# Designing a nanobody against a DJ-1/PfpI family protein

Target, a DJ-1/PfpI family protein from Pseudomonadota: MSPPRPHQVVAIAYDRLCTFEFGCVTELFALERPELGVDWYRFAVCAIEPGPLRAAGGITVSAPHKLAMLDRADTIIIPGWRDPDELPPAALLKKLRAAYARGARLCSIC

Starting nanobody, numbered sequentially along the chain: DVQLQESGGGLVQAGGSLRLSCAASGSILSFDYLGWWRQAPGKEREFVARINPAGYTYLADSVKGRFTISIDSAENTLALQMNRLKPEDTAVYYCFAWDDGDYWGQGTQVTVSS

A model of the two together, with the target as the first chain:
Amino acid sequence: MSPPRPHQVVAIAYDRLCTFEFGCVTELFALERPELGVDWYRFAVCAIEPGPLRAAGGITVSAPHKLAMLDRADTIIIPGWRDPDELPPAALLKKLRAAYARGARLCSIC
Amino acid sequence: DVQLQESGGGLVQAGGSLRLSCAASGSILSFDYLGWWRQAPGKEREFVARINPAGYTYLADSVKGRFTISIDSAENTLALQMNRLKPEDTAVYYCFAWDDGDYWGQGTQVTVSS
Repeated sequence: MSPPRPHQVVAIAYDRLCTFEFGCVTELFALERPELGVDWYRFAVCAIEPGPLRAAGGITVSAPHKLAMLDRADTIIIPGWRDPDELPPAALLKKLRAAYARGARLCSIC
Repeated sequence: DVQLQESGGGLVQAGGSLRLSCAASGSILSFDYLGWWRQAPGKEREFVARINPAGYTYLADSVKGRFTISIDSAENTLALQMNRLKPEDTAVYYCFAWDDGDYWGQGTQVTVSS
């Protein structure tokens, strides 16, 4: 009997990052819970676009994964969005459509 | 397979201007992002500017107000207008395109003499 595969949660990071929403995601999902004794899920962050990702306070962030990480996601978290009048990259939309088609959960935080 | 070719580099005196162009083998508007990066000798490649097909631009602080990035959709080219050049702008400039894959040009040398 193979052990169950942990649920893969992936949050996106983007330029002009909504830093509060992103911070909420990392506090909820990146915080280790050793008292539970099991690995309920894996958490990863991917950059959805190339180049520097600006955030509040004049900082820049980097993510360890690229957009292809979304292909492994069972849950995708979109932590806000930088501008409601700006369309996301077409490559992101393609990944989100493919994730929806395979049954992944798409979640947003606003 | 996408090929990018830069042109317009060269030697210029400080305070001068150059215009870089980048031609693509496929439609330049098919990418999510287009941009320019540069690499000075002994340094890491650094971001200069990017643009998306809708016209949103982002320029690095070190070039803001001096450089302009643009797309010429009729010529299928990406351009970088570089004004008020400084010796610190001396580098190999790379055209960059992105559609979930990274596409780089061969680079063009820009040298700014004092």

All structures here are computer models, and every effect on binding is predicted from them rather than measured.

## CDR1 and the target's loops and helix

Round 1. Claim: the nanobody with Y33F is predicted to bind better than the starting design. Agree or disagree?

Prediction: Disagree; it binds worse. In CDR1, Y33 lies against target E49, P50 and P89 and hydrogen-bonds to E49 and R82. Phenylalanine keeps the packing but lacks the hydroxyl for those bonds, and binder W98 also loses touch with target I48 and E49. The hydroxyl seems useful in this setting, so Y33 stays.

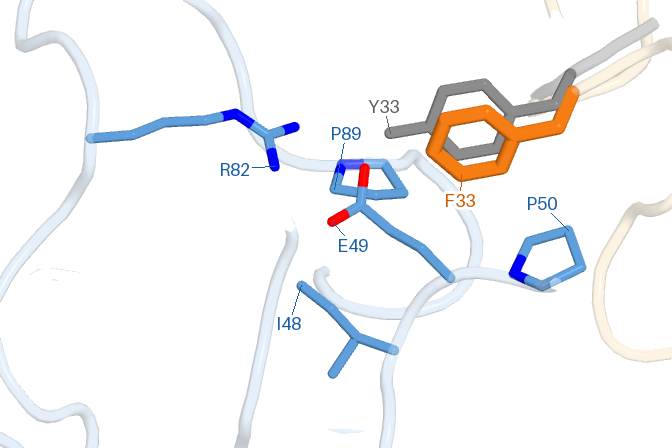
Y33F beside target E49, P50, R82 and P89, with the old side chain gray, the new one orange and target residues blue. Dashes in these pictures mark polar contacts in a single prediction; a bond that most other predictions lack is treated as absent in the text.

Round 2. If D32F were the only difference from the running best, would predicted binding remain the same?

Prediction: No, it would fall sharply. Binder D32 rests on target P89 and A90 and hydrogen-bonds to the backbone of A90 and A91, where a helix begins. Aspartate suits the exposed amides at a helix start, which phenylalanine cannot satisfy. That may be why the variant has no reliable modelled placement.

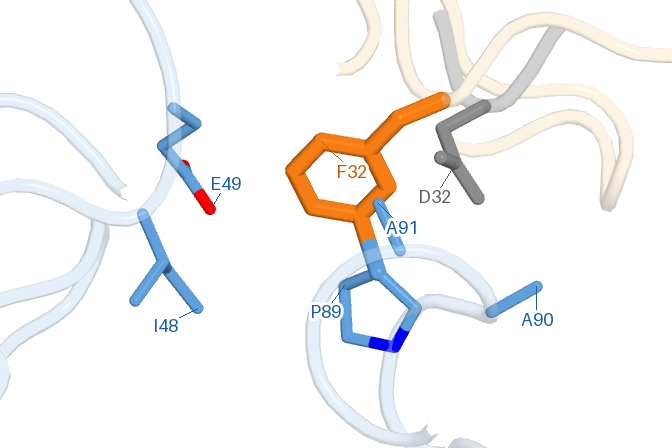
D32F with target P89, A90 and A91.

## CDR2 and CDR3 around the central patch

Round 3. Weaker or stronger in the model: the binder with Y56F?

Prediction: Neither. In CDR2, Y56 leans on target E86, and phenylalanine touches both D85 and E86. Elsewhere, binder R50 gains a salt bridge to target E49 while binder D100 loses its bridge to K95. The hydroxyl appears dispensable, but the running best is unchanged.

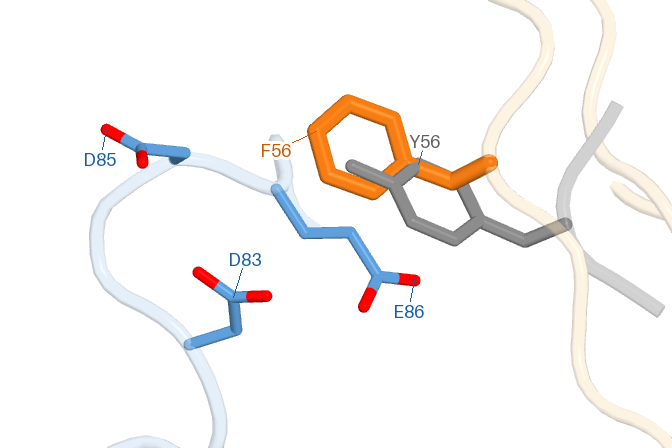
Y56F near target D85 and E86.

Round 4. Claim: the D100I variant and the running best have about equal predicted binding. True or false?

Prediction: False; the variant binds worse. In CDR3, D100 contacts target L67 and forms a salt bridge with K95. Isoleucine only grazes A91, K94 and K95. An acid probably suits this lysine-bearing stretch better than a hydrocarbon, and D100 stays.

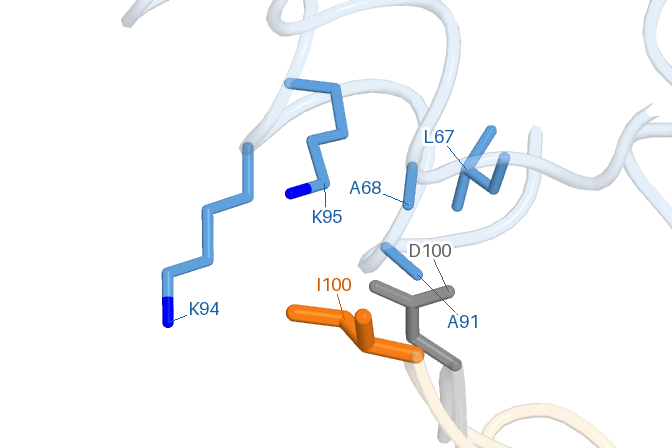
D100I among target L67, A91, K94 and K95.

Round 5. Going by the model, should the combination G55Y, Y56D and W98Q be avoided?

Prediction: No, it boosts binding and becomes the running best. Binder position 55 has no lasting target contact before or after. D56 gives up tyrosine's contact with target E86 and brushes R16 and R54, plausible company for an acid. In CDR3, W98 covered target I48, E49, P50, L67 and A91, whereas Q98 touches only P50.

Meanwhile, binder R50 gains a hydrogen bond to the backbone of target P52, and binder D100 switches from K95 to K94. The interface may settle better overall, but no single change can take the credit.

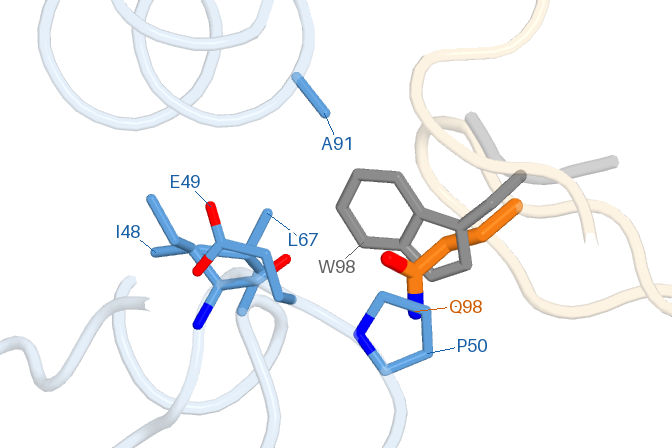
W98Q with target I48, E49, P50, L67 and A91.

Round 6. Claim: Y33F, R50I and D102N together improve predicted binding over the running best. Agree or disagree?

Prediction: Disagree; binding is far worse, and the model finds no dependable arrangement. In the running best, Y33 hydrogen-bonds to target E49, and CDR3's D102 pairs with target K66. CDR2's R50 forms a salt bridge with target D15 and hydrogen-bonds to the backbone of P50 and P52. The replacements strip out the hydroxyl and both charges at once, so the blame cannot be divided.

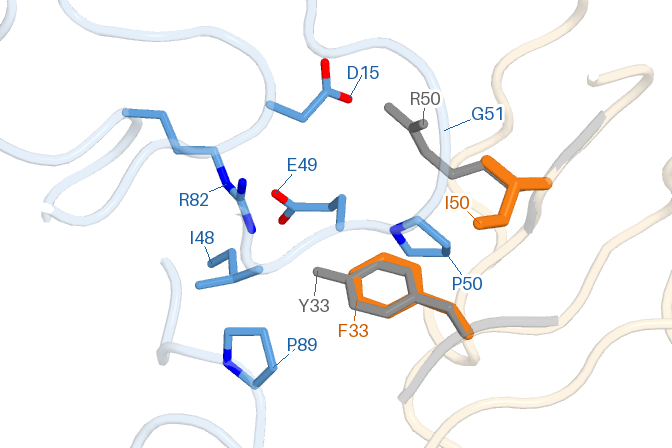
Y33F and R50I, laid onto the earlier design's pose, with target D15, E49, P50 and P89.

Round 7. With D102W as the only difference from the running best, would predicted binding hold steady?

Prediction: No, it would drop steeply. Tryptophan cannot reproduce the salt bridge from binder D102 to target K66, and it adds a large ring system. With no trustworthy model of the complex, this round cannot separate lost charge from added bulk.

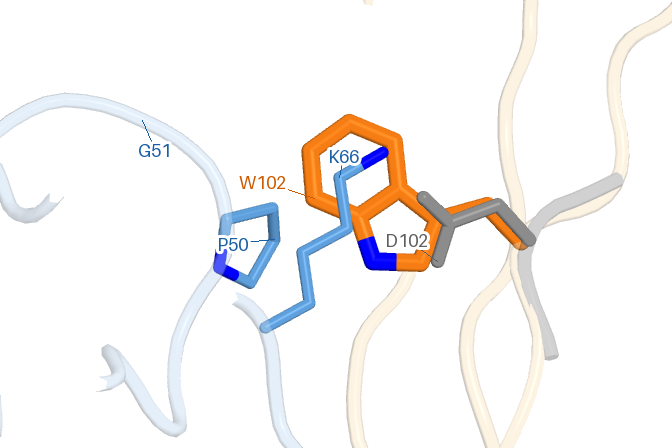
D102W near target P50, G51 and K66.

Round 8. Is the binder with Y58F predicted to be weaker or stronger?

Prediction: Neither. Either ring at this CDR2 position lies against target P52 and R54, which suggests that the aromatic face does the work and the hydroxyl adds little. The running best keeps Y58.

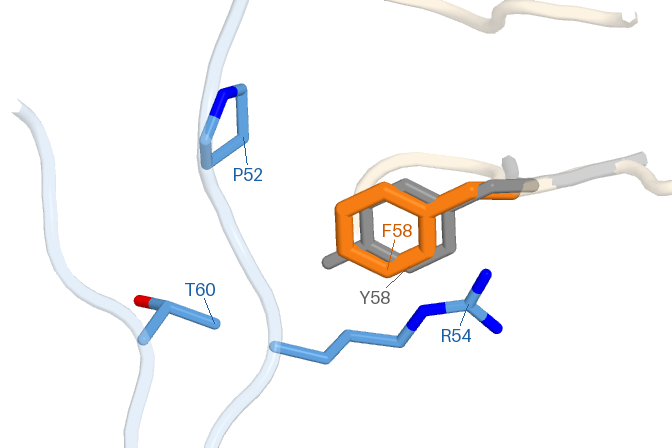
Y58F against target P52 and R54.

Round 9. Claim: the Q98L variant and the running best bind about equally in the model. True or false?

Prediction: False; the variant binds far worse. Leucine touches target P50 just as glutamine does, and binder F47 and R50 even gain contacts, with target G51 and P50 respectively. The contacts do not explain the drop. Q98 stays.

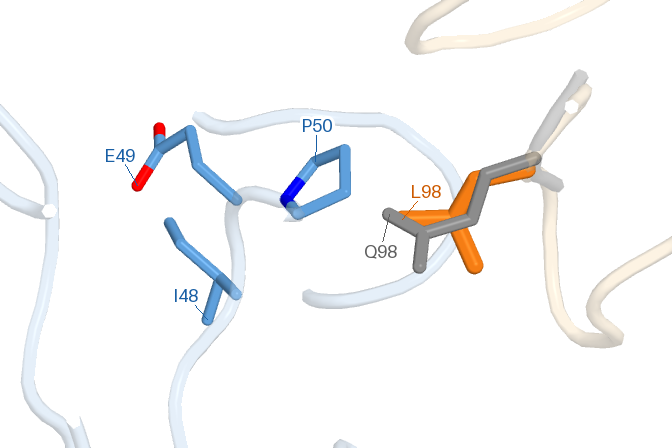
Q98L beside target I48, E49 and P50.

Round 10. Do the predictions advise against combining Y33F, A54R, Y58F and D100E?

Prediction: No, binding improves, and all four changes enter the running best. F33 gives up the hydrogen bond to target E49 but extends its packing to I48. The binder's new R54 skims target E86 and L87, where alanine had no regular contact, and F58 keeps tyrosine's contacts. The longer E100 holds the salt bridge to target K94 and also nestles against A91 and K94. Binder D56 gains a salt bridge to the target's R54.

Alone, in earlier designs, Y33F was unfavorable and Y58F neutral. The gain may therefore come from the other changes, or F33 may fit better in its new surroundings.

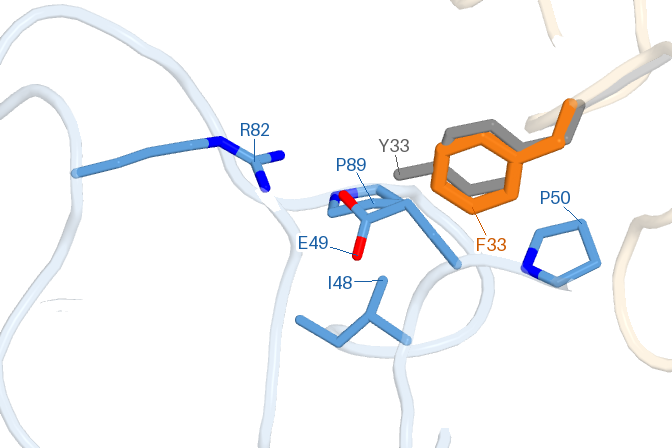
Y33F with target I48, E49, P50 and P89.

Round 11. Claim: the variant with F58Y, Q98I, D99E and E100R outdoes the running best in predicted binding. Agree or disagree?

Prediction: Disagree; it binds much worse. Y58 still meets target P52 and R54, I98 still meets P50, and CDR3 position 99 stays at the fringe near A91. R100 loses the salt bridge to target K94 and brings a positive charge to a positive stretch. That reversal is a likely cause, but so is I98, given how leucine fared there.

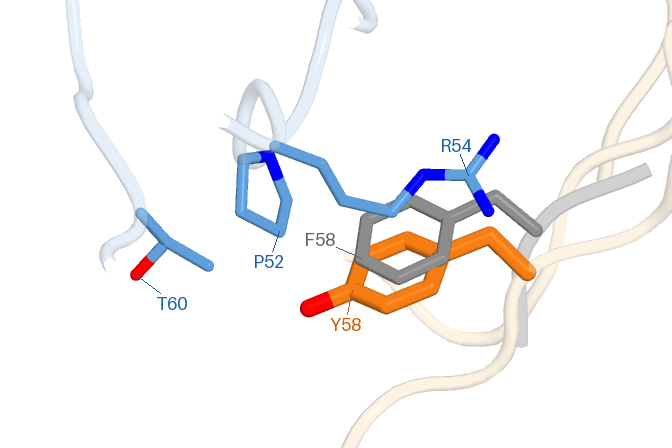
F58Y against target P52 and R54.

Round 12. If D102S were the only difference from the running best, would predicted binding remain the same?

Prediction: Yes, about the same. Serine loses both the packing and the salt bridge with target K66, while binder Q98 gains a hydrogen bond to the backbone of target I48. The bridge thus looks dispensable here, hinting that tryptophan's problem in round 7 was bulk. The running best retains D102.

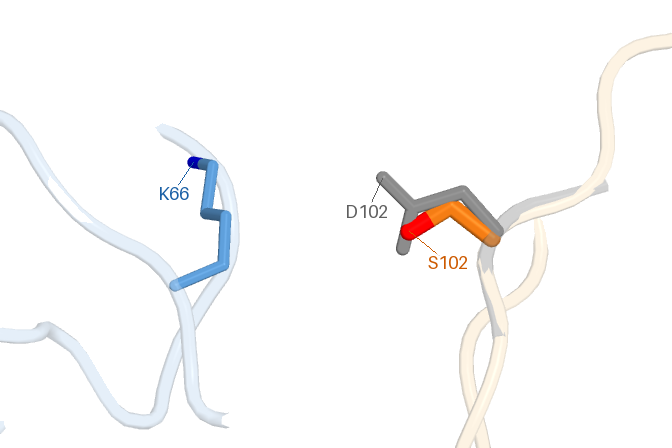
D102S beside target K66.

## CDR2 and its neighbors along the target's loops

Round 13. Weaker or stronger, as modelled: the binder with N52D?

Prediction: Stronger, and it becomes the running best. N52 only brushes target E86, and D52 has no persistent target contact. The gains appear elsewhere: binder R54 and Y55 each hydrogen-bond to the backbone of target L87, and binder D32 adds packing against A90. Aspartate may act indirectly, shaping CDR2 so that its neighbors reach the target.

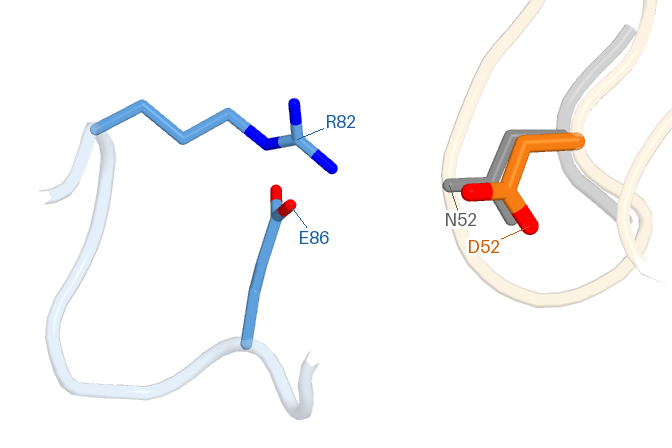
N52D near target R82 and E86.

Round 14. Claim: F33L, R54K, Y55G and E100Y together leave predicted binding about level with the running best. True or false?

Prediction: False; the variant binds far worse. F33 spanned target I48, E49, P50 and P89, but leucine reaches only E49. Binder K54 trades the bond to L87's backbone for a salt bridge with target D83, and G55 loses tyrosine's hold on E86 and L87. Y100 touches target A90 and K94 but cannot form a salt bridge. Binder D32 also loses its bond to A91. The new contacts apparently fail to offset these scattered losses.

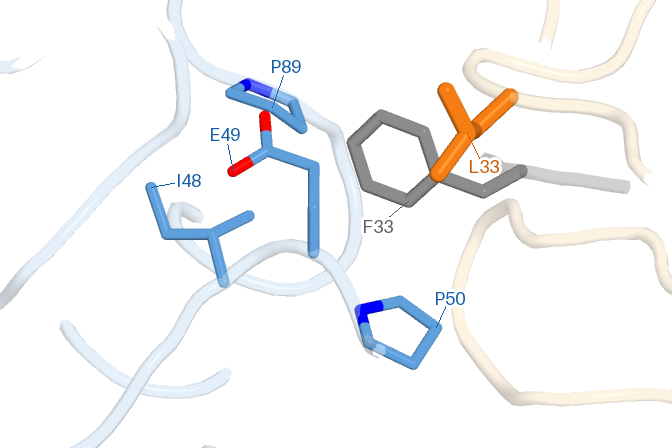
F33L with target I48, E49, P50 and P89.

Round 15. Should R50A be avoided, according to the model?

Prediction: Yes, binding drops heavily, and no convincing pose emerges. Binder R50 pairs with target D15, lies along E49 and P50, and hydrogen-bonds to the backbone of P50 and P52. Alanine is too short for this and has no charge or side-chain donors. Arginine appears to be an anchor, despite sitting near the like charge of target R54.

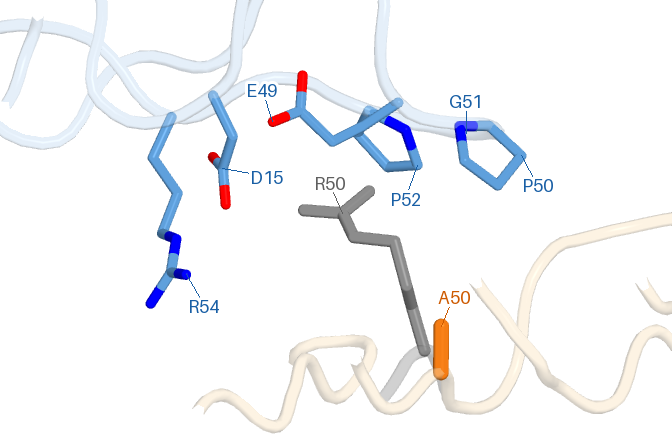
R50A, laid onto the earlier design's pose, with target D15, E49, P50, P52 and R54.

Round 16. Claim: F33Y, R50I and Y55R make a better predicted binder than the running best. Agree or disagree?

Prediction: Disagree; it binds far worse. Y33 regains the hydrogen bond to target E49 but loses I48. I50 touches only target P50, with none of arginine's polar bonds. R55 swaps the bond to L87 for a salt bridge with target E86, close to the positive R16 and R82. Binder D56 also loses its salt bridges to target R16 and R54. Given round 15, losing R50 is the leading suspect.

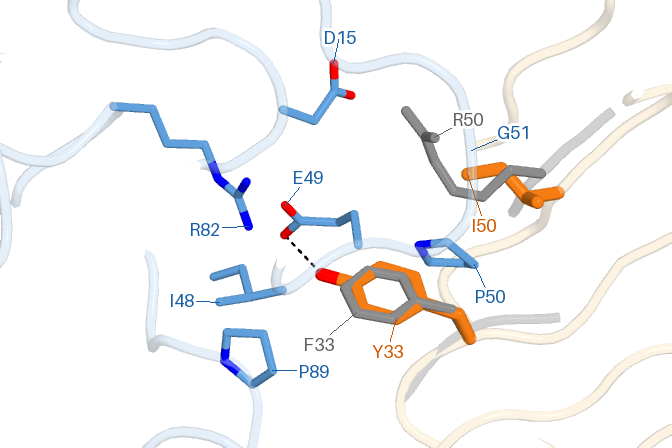
F33Y and R50I with target D15, I48, E49, P50 and P89.

Round 17. If R54Y, Y55N and D102S were the only differences from the running best, would predicted binding be unchanged?

Prediction: No, it would decrease. Binder Y54 keeps the bond to target L87's backbone and adds contact with E86, but N55 lets go of both residues. Binder D52 now sits near the like-charged E86, and S102 hardly reaches target K66. Since D102S alone was neutral, the CDR2 changes are the likelier cause.

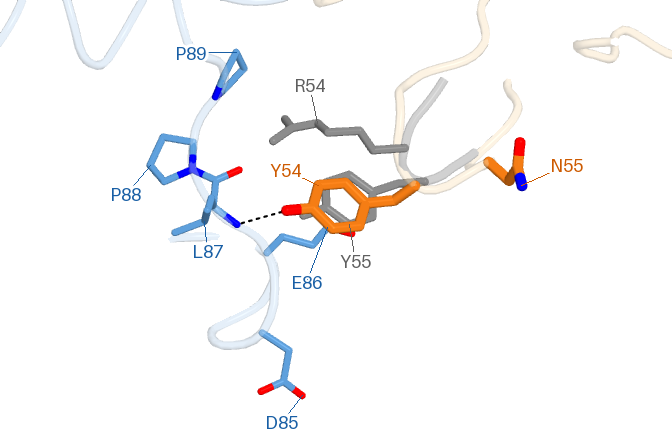
R54Y and Y55N along target D85, E86, L87 and P89.

## The whole interface

The best design overall comes from round 13 and carries Y33F, N52D, A54R, G55Y, Y56D, Y58F, W98Q and D100E. It has a confidently modelled interface and is predicted to bind far better than the starting nanobody.

Its sequence: DVQLQESGGGLVQAGGSLRLSCAASGSILSFDFLGWWRQAPGKEREFVARIDPRYDTFLADSVKGRFTISIDSAENTLALQMNRLKPEDTAVYYCFAQDEGDYWGQGTQVTVSS

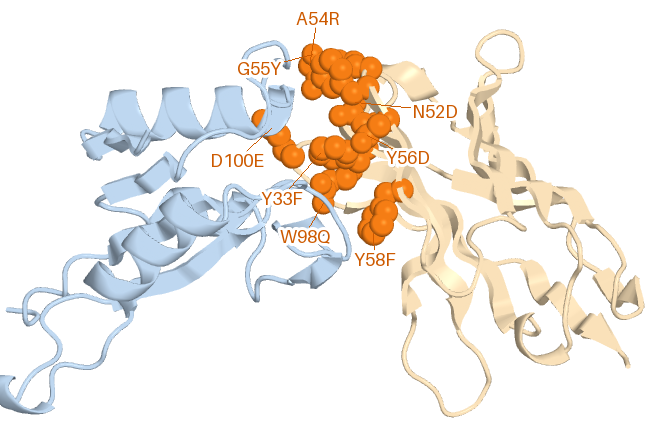
The final complex, with the target pale blue, the binder pale orange and side chains that differ from the start as orange spheres.

The predictions favor a binder with two polar anchors: D32 at the start of the target's A90 helix, and R50 reaching target D15 and the backbone of P50 and P52. Around them, the binder's aromatic F33, W37, F47, F58 and F96 cover the target's prolines. Position 58 accepts tyrosine or phenylalanine, while the choice at 33 may depend on its surroundings.

At the edges, the predictions favor an acid at binder position 100 facing the target's helix lysines, and aspartate at 52, apparently to help binder R54 and Y55 reach target L87. D56 complements target R16 and R54, though its contribution was never isolated. Glutamine is preferred to leucine at 98, and 102 tolerates aspartate or serine.

The changes to avoid, on these predictions, are replacing either anchor with a nonpolar residue, removing the negative charge at 100, and placing leucine at 98 or tryptophan at 102.